Researcher: The target is a SnoaL-like domain-containing protein: MPIVDPDTCRADNLERIRVYFDLIATGDVDALSQHWHDEIIFEAPFSFTGKPSRTVGKQPVYDRLSTSYGLVSMAFSITEIYELVNPDRFLVEYDSNGRMLGSGELYRNSYITLVEMQDGLISRFREFYDSQRCAAVFGPLLGPDH

The starting minibinder is: MRSLHEKRKMFKRLARKLDEEDRREGYEAQAAIFKWNVRARDSDDGEDIEALEAKFEEAARKFDALLDRLEAKLR

Co-folded model of the target and the binder:
Amino acid sequence: MPIVDPDTCRADNLERIRVYFDLIATGDVDALSQHWHDEIIFEAPFSFTGKPSRTVGKQPVYDRLSTSYGLVSMAFSITEIYELVNPDRFLVEYDSNGRMLGSGELYRNSYITLVEMQDGLISRFREFYDSQRCAAVFGPLLGPDH
Amino acid sequence: MRSLHEKRKMFKRLARKLDEEDRREGYEAQAAIFKWNVRARDSDDGEDIEALEAKFEEAARKFDALLDRLEAKLR
Repeated sequence: MPIVDPDTCRADNLERIRVYFDLIATGDVDALSQHWHDEIIFEAPFSFTGKPSRTVGKQPVYDRLSTSYGLVSMAFSITEIYELVNPDRFLVEYDSNGRMLGSGELYRNSYITLVEMQDGLISRFREFYDSQRCAAVFGPLLGPDH
Repeated sequence: MRSLHEKRKMFKRLARKLDEEDRREGYEAQAAIFKWNVRARDSDDGEDIEALEAKFEEAARKFDALLDRLEAKLR
């Protein structure tokens, strides 16, 4: 098998990442899942709950995103992408502009996310965000059972 | 039972026709699913993951049943 030049690999992965971030505004979890490696790891080490969050595998990640997109509509706007020495690794800075579907309340956040690629598919999505903003909107949903 | 994505898509379609009370009920059902999904994925050591996942599945079943009821109401 021919070895892909690292600069070409990096450029291809960069384009795949930009396409993926644009797809988020559609809320189409089926389309998003086509970009995932079978063993995708989705994580938020500083989750708004105060505990690390980790979800492994296509089906659990599918459920996680389907759950969230049932409550919120959002689009991401990339502000910067940092290409790392490894052509399969990127840090992406971006903002979200979103709205809670039930109440119409605005939800906005800012992120730095480590994206790892494997064979042109996303294998790790380690998301860091403003947990105070997230907790203000989503925290009440975790309240006591009624 | 429909997948979570299918349930979400069905509700999005129905919600355009539902009154405010029924829309709110659908979003509350989805919020319950969210609660238990978050509890399971952000669980402590020592928490009973099986029990949390059972709560998630129960919430998903309740939403699925609600969708059938709402669809029938709109016939």

Modeller: All structures and binding effects here are computed predictions, not measurements.

Researcher: Would the binder mutations L4I and K35Y tighten or loosen the grip on the target?

Modeller: Neither, the predictions suggest. Ile4 keeps the contact with target Asp63 and adds Ser66. Tyr35 still meets target Leu142 but gives up lysine's salt bridge to Asp145. The starting design stays.

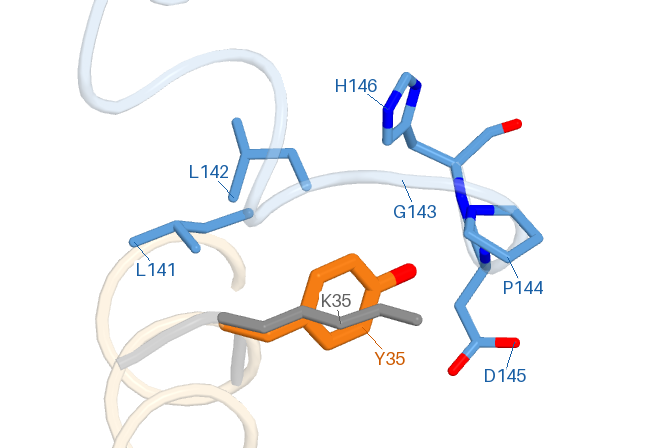
K35Y near target Leu142 and Asp145, with the old side chain gray, the new one orange and target residues blue. Only one of the repeated predictions is pictured each time, with dashes for its possible hydrogen bonds; only those that persist from model to model count as bonds in the text.

Researcher: Do R8K and R41K strengthen binding?

Modeller: No, predicted binding gets weaker. In the first helix, the shorter Lys8 loses arginine's hydrogen bonds to the target backbone at Gly27 and Tyr69. In the second, Lys41 loses the packing against target Arg64. Preserving charge seems insufficient, though either mutation could be responsible.

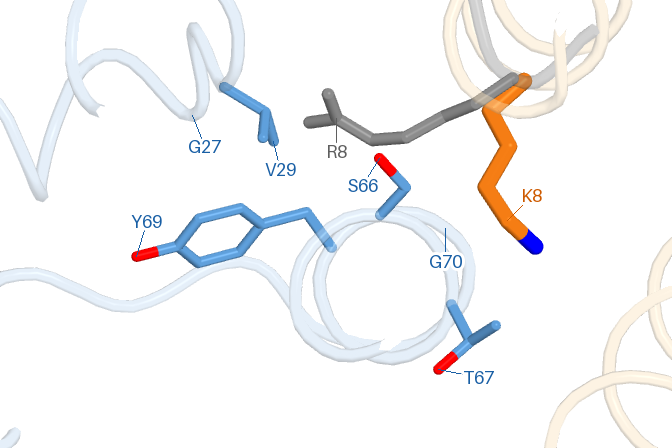
R8K beside target Gly27, Tyr69 and Gly70.

Researcher: What's the verdict on H5N with I33M?

Modeller: Favourable: predicted binding improves. Asn5 keeps histidine's contacts with target Val29 and Tyr62, and trades packing on Asp28 for a hydrogen bond to Asp30. Met33 only grazes target Thr67, while binder Ser3 and Gln30 gain hydrogen bonds to target Tyr62 and Gly70. These polar contacts may explain the gain. This becomes the best design so far.

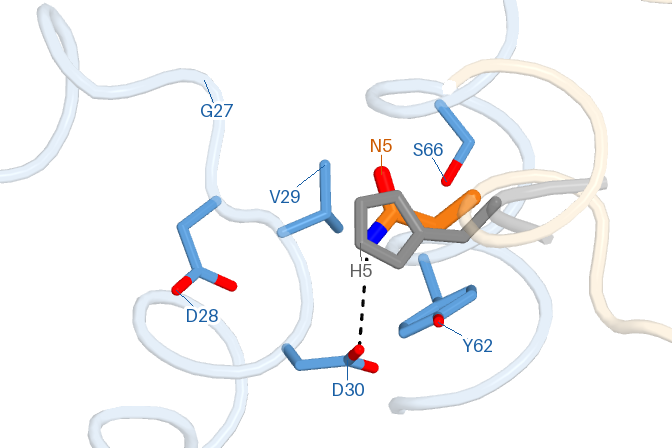
H5N beside target Val29, Asp30 and Tyr62.

Researcher: Is the S3F, D42H variant a weaker or stronger partner?

Modeller: Apparently neither, as modelled. Phe3 lets go of target Tyr62. His42 keeps aspartate's hydrogen bond to target Thr49 but loses those to Ser47 and Ser53. New packing on target Lys51 and Ser66 may compensate. Neither mutation is kept.

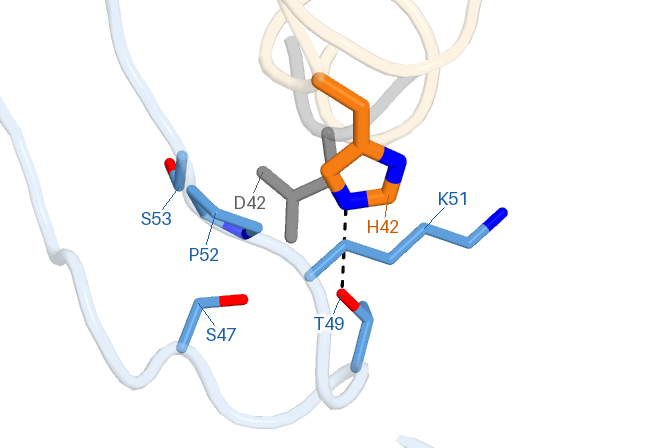
D42H beside target Ser47, Thr49, Lys51 and Ser53.

Researcher: Are N5R and F56N tolerated without loss of affinity?

Modeller: No, predicted affinity drops. Arg5 forms a salt bridge with target Asp30, but binder Ser3 loses target Tyr62. In the third helix, Asn56 gives up phenylalanine's faint contacts with target Asp63 and Thr67. The new charge pair seemingly cannot cover the losses.

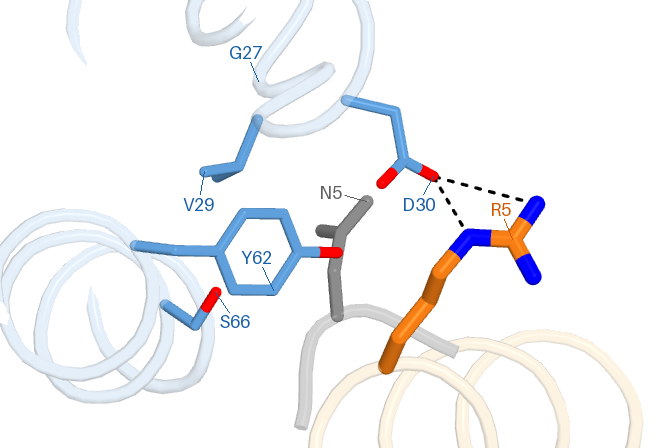
N5R beside target Asp30 and Tyr62.

Researcher: Would S3W with D42L tighten or loosen the grip?

Modeller: Loosen it greatly, by prediction. Trp3 finds no steady contact, and leucine's side chain cannot replace aspartate's hydrogen bonds to target Ser47, Thr49 and Ser53. The binder shifts, and its Phe34 leaves target Phe48. That cluster of hydroxyls probably needs a polar partner.

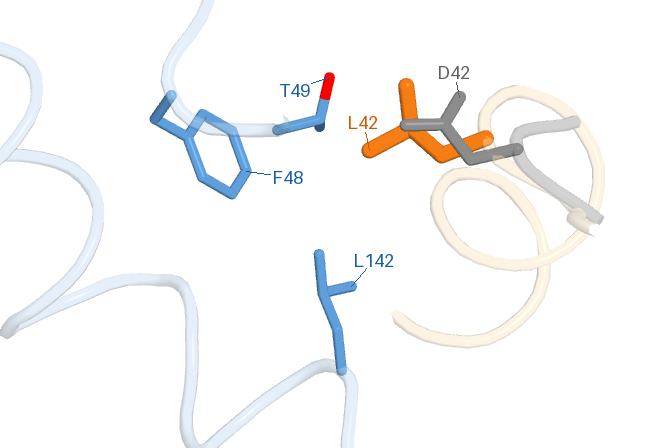
D42L near target Phe48 and Thr49, with the old binder laid onto the new pose.

Researcher: Do L4Q and D44Q strengthen binding?

Modeller: No, predicted binding stays about the same. Gln4 merely brushes target Asp63, where leucine packed, and Gln44, in a loop, loses the salt bridge to target Lys51. Both contacts look dispensable, but neither mutation is kept.

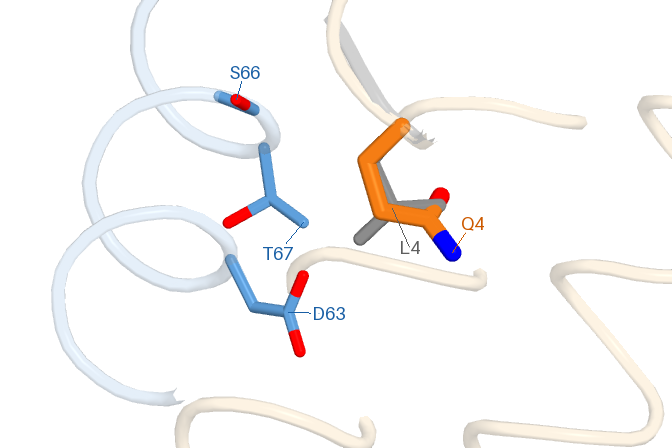
L4Q near target Asp63 and Ser66.

Researcher: What's the verdict on N5R with Y27R?

Modeller: Unfavourable, with weaker predicted binding. Arg5 pairs with target Asp28 and Asp30 but leaves Val29 and Tyr62, while Arg27 loses tyrosine's packing on target Leu101. Both Arg5 variants fare worse, hinting that the compact asparagine fits better, though neither isolates it.

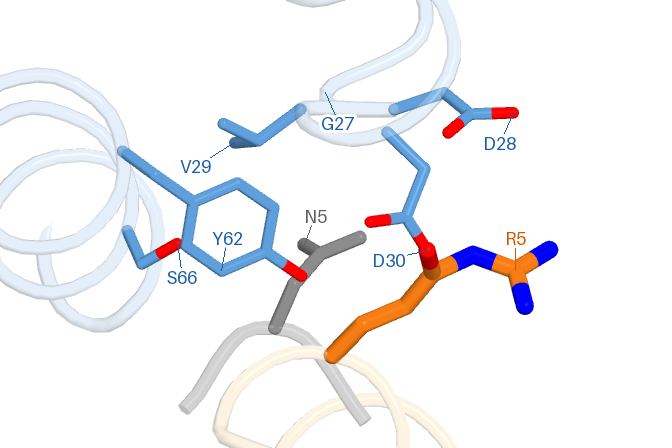
N5R beside target Asp28, Val29, Asp30 and Tyr62.

Researcher: Is the F34D, E47K variant a weaker or stronger partner?

Modeller: Far weaker, it appears, with no reliable bound arrangement predicted. Binder Phe34 normally sits among target Phe48, Thr67, Leu71, Phe138, Leu141 and Leu142, and burying a charge in that greasy pocket is probably costly. E47K also reverses a charge that pairs with target Lys51.

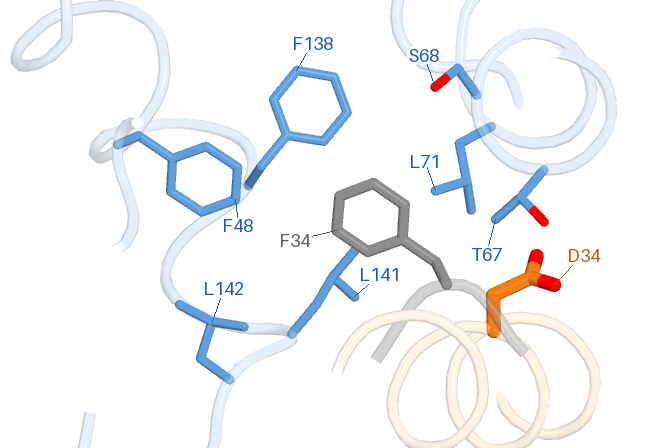
F34D with target Phe48, Leu71, Phe138 and Leu142.

Researcher: Are K12R and R39F tolerated without loss of affinity?

Modeller: Yes, and predicted affinity even improves. Arg12 reaches target Leu101, where lysine had no steady contact. Phe39 lies against target Leu142 and His146, replacing an arginine that only skimmed Asp145. Added packing at either site may help, and both mutations join the best design so far.

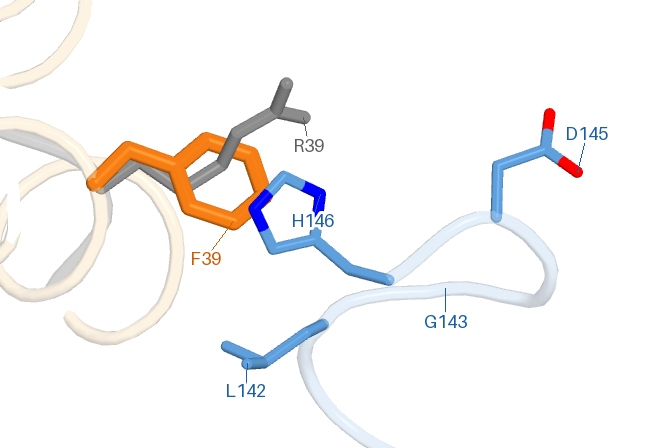
R39F beside target Leu142, Asp145 and His146.

Researcher: Would R41I with D42E tighten or loosen the grip?

Modeller: Loosen it, the predictions say. Ile41 removes a positive charge near target Arg64 but loses the backbone hydrogen bond to target Arg54. The longer Glu42 still hydrogen-bonds to target Ser47 and Thr49, but not Ser53.

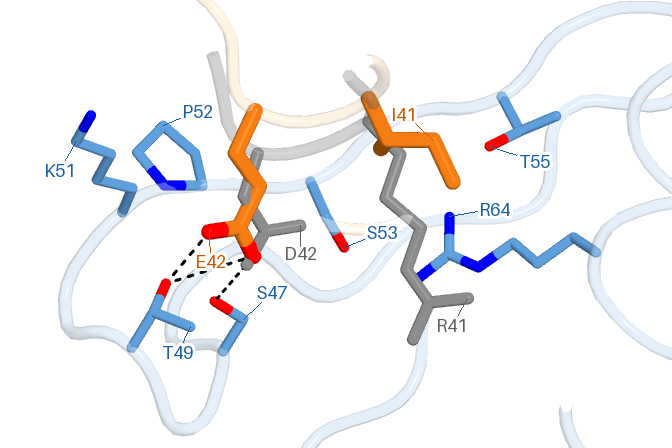
D42E and R41I near target Ser47, Thr49, Ser53 and Arg64.

Researcher: Do K17G and R41I strengthen binding?

Modeller: No, computed binding gets weaker. Ile41 again lacks the bond to target Arg54, and binder Val38 loses target Phe48. Position 17 has no steady target contact either way, although glycine could destabilize its helix.

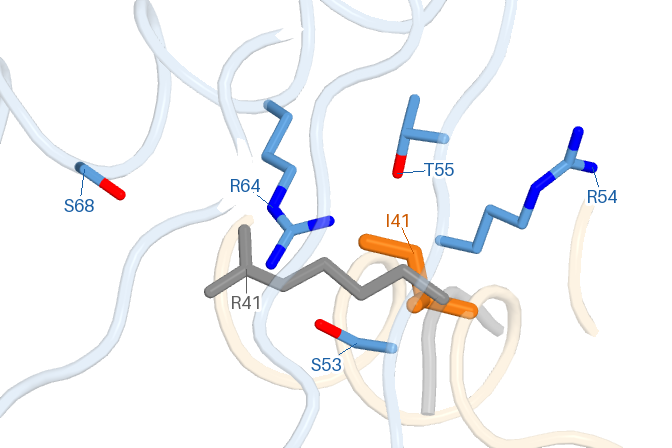
R41I beside target Ser53, Arg54 and Arg64.

Researcher: What's the verdict on F34I with F39W?

Modeller: Very unfavourable, with much weaker predicted binding. The smaller Ile34 loses target Phe48, Phe138 and Leu141, probably underfilling the pocket. Trp39 trades phenylalanine's packing for target Thr49 and Pro144 and a hydrogen bond to the Leu142 backbone, so it may share the blame.

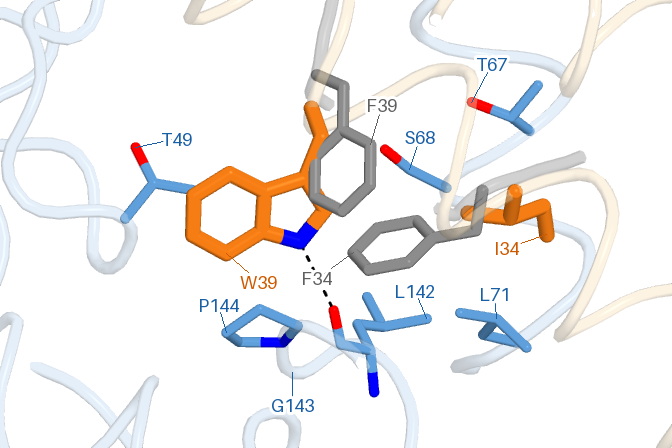
F34I and F39W near target Thr49, Leu71, Leu142 and Pro144.

Researcher: Is the R41I, E47G variant a weaker or stronger partner?

Modeller: Weaker, as modelled. Gly47 forfeits the salt bridge to target Lys51, and Ile41 again misses target Arg54. R41I fares worse with three different companions, which points to it as a cause.

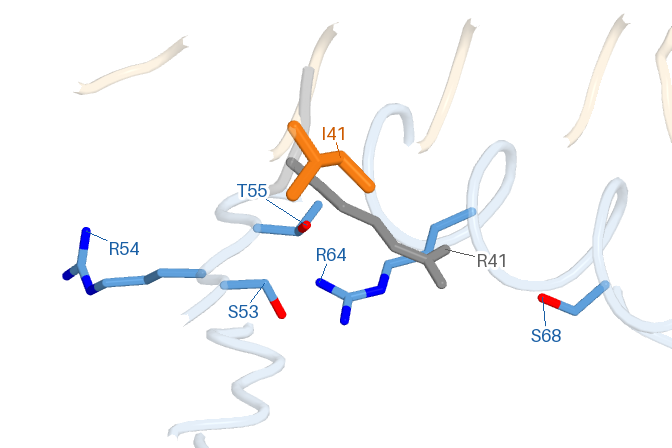
R41I near target Arg54, Thr55 and Arg64.

Researcher: Are R8V and F39K tolerated without loss of affinity?

Modeller: Yes, predicted affinity is about unchanged, though neither is kept. Val8 retains target Gly70 but loses Gly27 and Tyr69, Lys39 hardly reaches target Leu142, and binder Arg12 leaves target Leu101. Binder Asn5 and Lys9 gain bonds to target Asp30, but the contacts don't fully explain this tolerance.

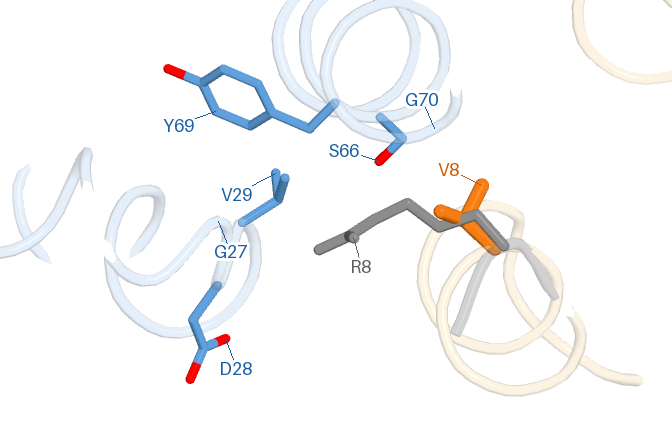
R8V beside target Gly27, Tyr69 and Gly70.

Researcher: Would F34W with K35E tighten or loosen the grip?

Modeller: Loosen it sharply, by prediction. Trp34 touches the same target residues as phenylalanine, and Glu35 keeps target Leu142 while adding a hydrogen bond to the Gly143 backbone, so their contacts don't explain the drop. Binder Gln30 and Val38 lose target Leu71 and Phe48, perhaps through crowding by the larger ring. The charge reversal could also matter.

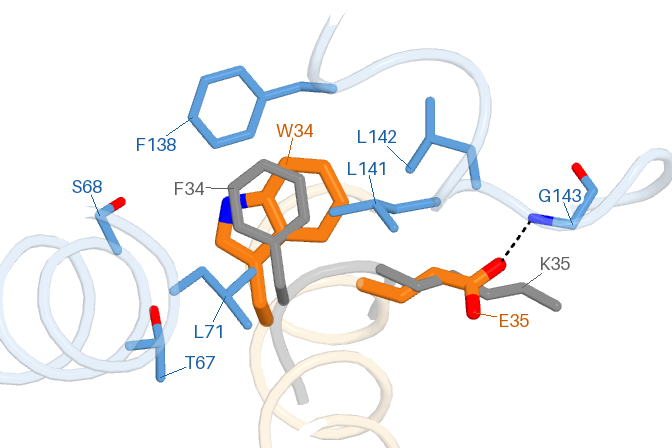
F34W and K35E near target Leu71, Phe138, Leu142 and Gly143.

Researcher: Which design is best overall?

Modeller: The one carrying H5N, K12R, I33M and R39F, predicted to bind far better than the start: MRSLNEKRKMFRRLARKLDEEDRREGYEAQAAMFKWNVFARDSDDGEDIEALEAKFEEAARKFDALLDRLEAKLR

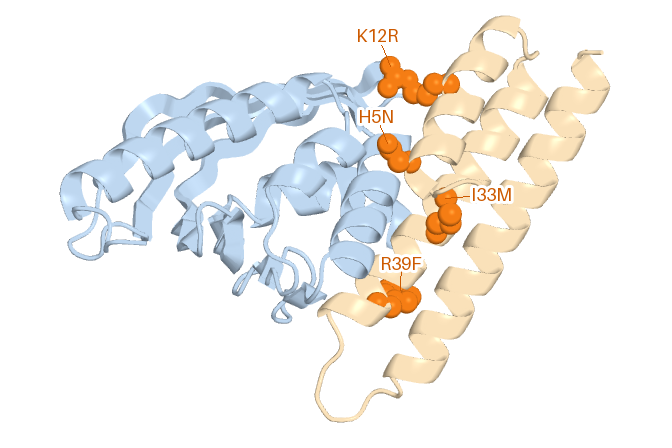
The final complex, with the target pale blue, the binder pale orange and the mutated side chains as orange spheres.

Researcher: What does this target want from a binder?

Modeller: The predictions favour phenylalanine at binder position 34, filling the target's hydrophobic pocket around Phe48, Leu71 and Leu142, with binder Val38 alongside. They favour a hydrogen-bonding side chain at 42, such as aspartate, facing target Ser47, Thr49 and Ser53. Arginine is preferred at 41 despite the nearby target Arg64, and asparagine at 5, against target Val29 and Tyr62. Binder Arg12 and Phe39 add packing that seems helpful but not essential.

Mutations come in pairs here, so individual blame is inferred. Still, the predictions argue against aspartate, isoleucine or tryptophan at 34, leucine at 42, isoleucine or lysine at 41, and arginine at 5, even though it adds salt bridges.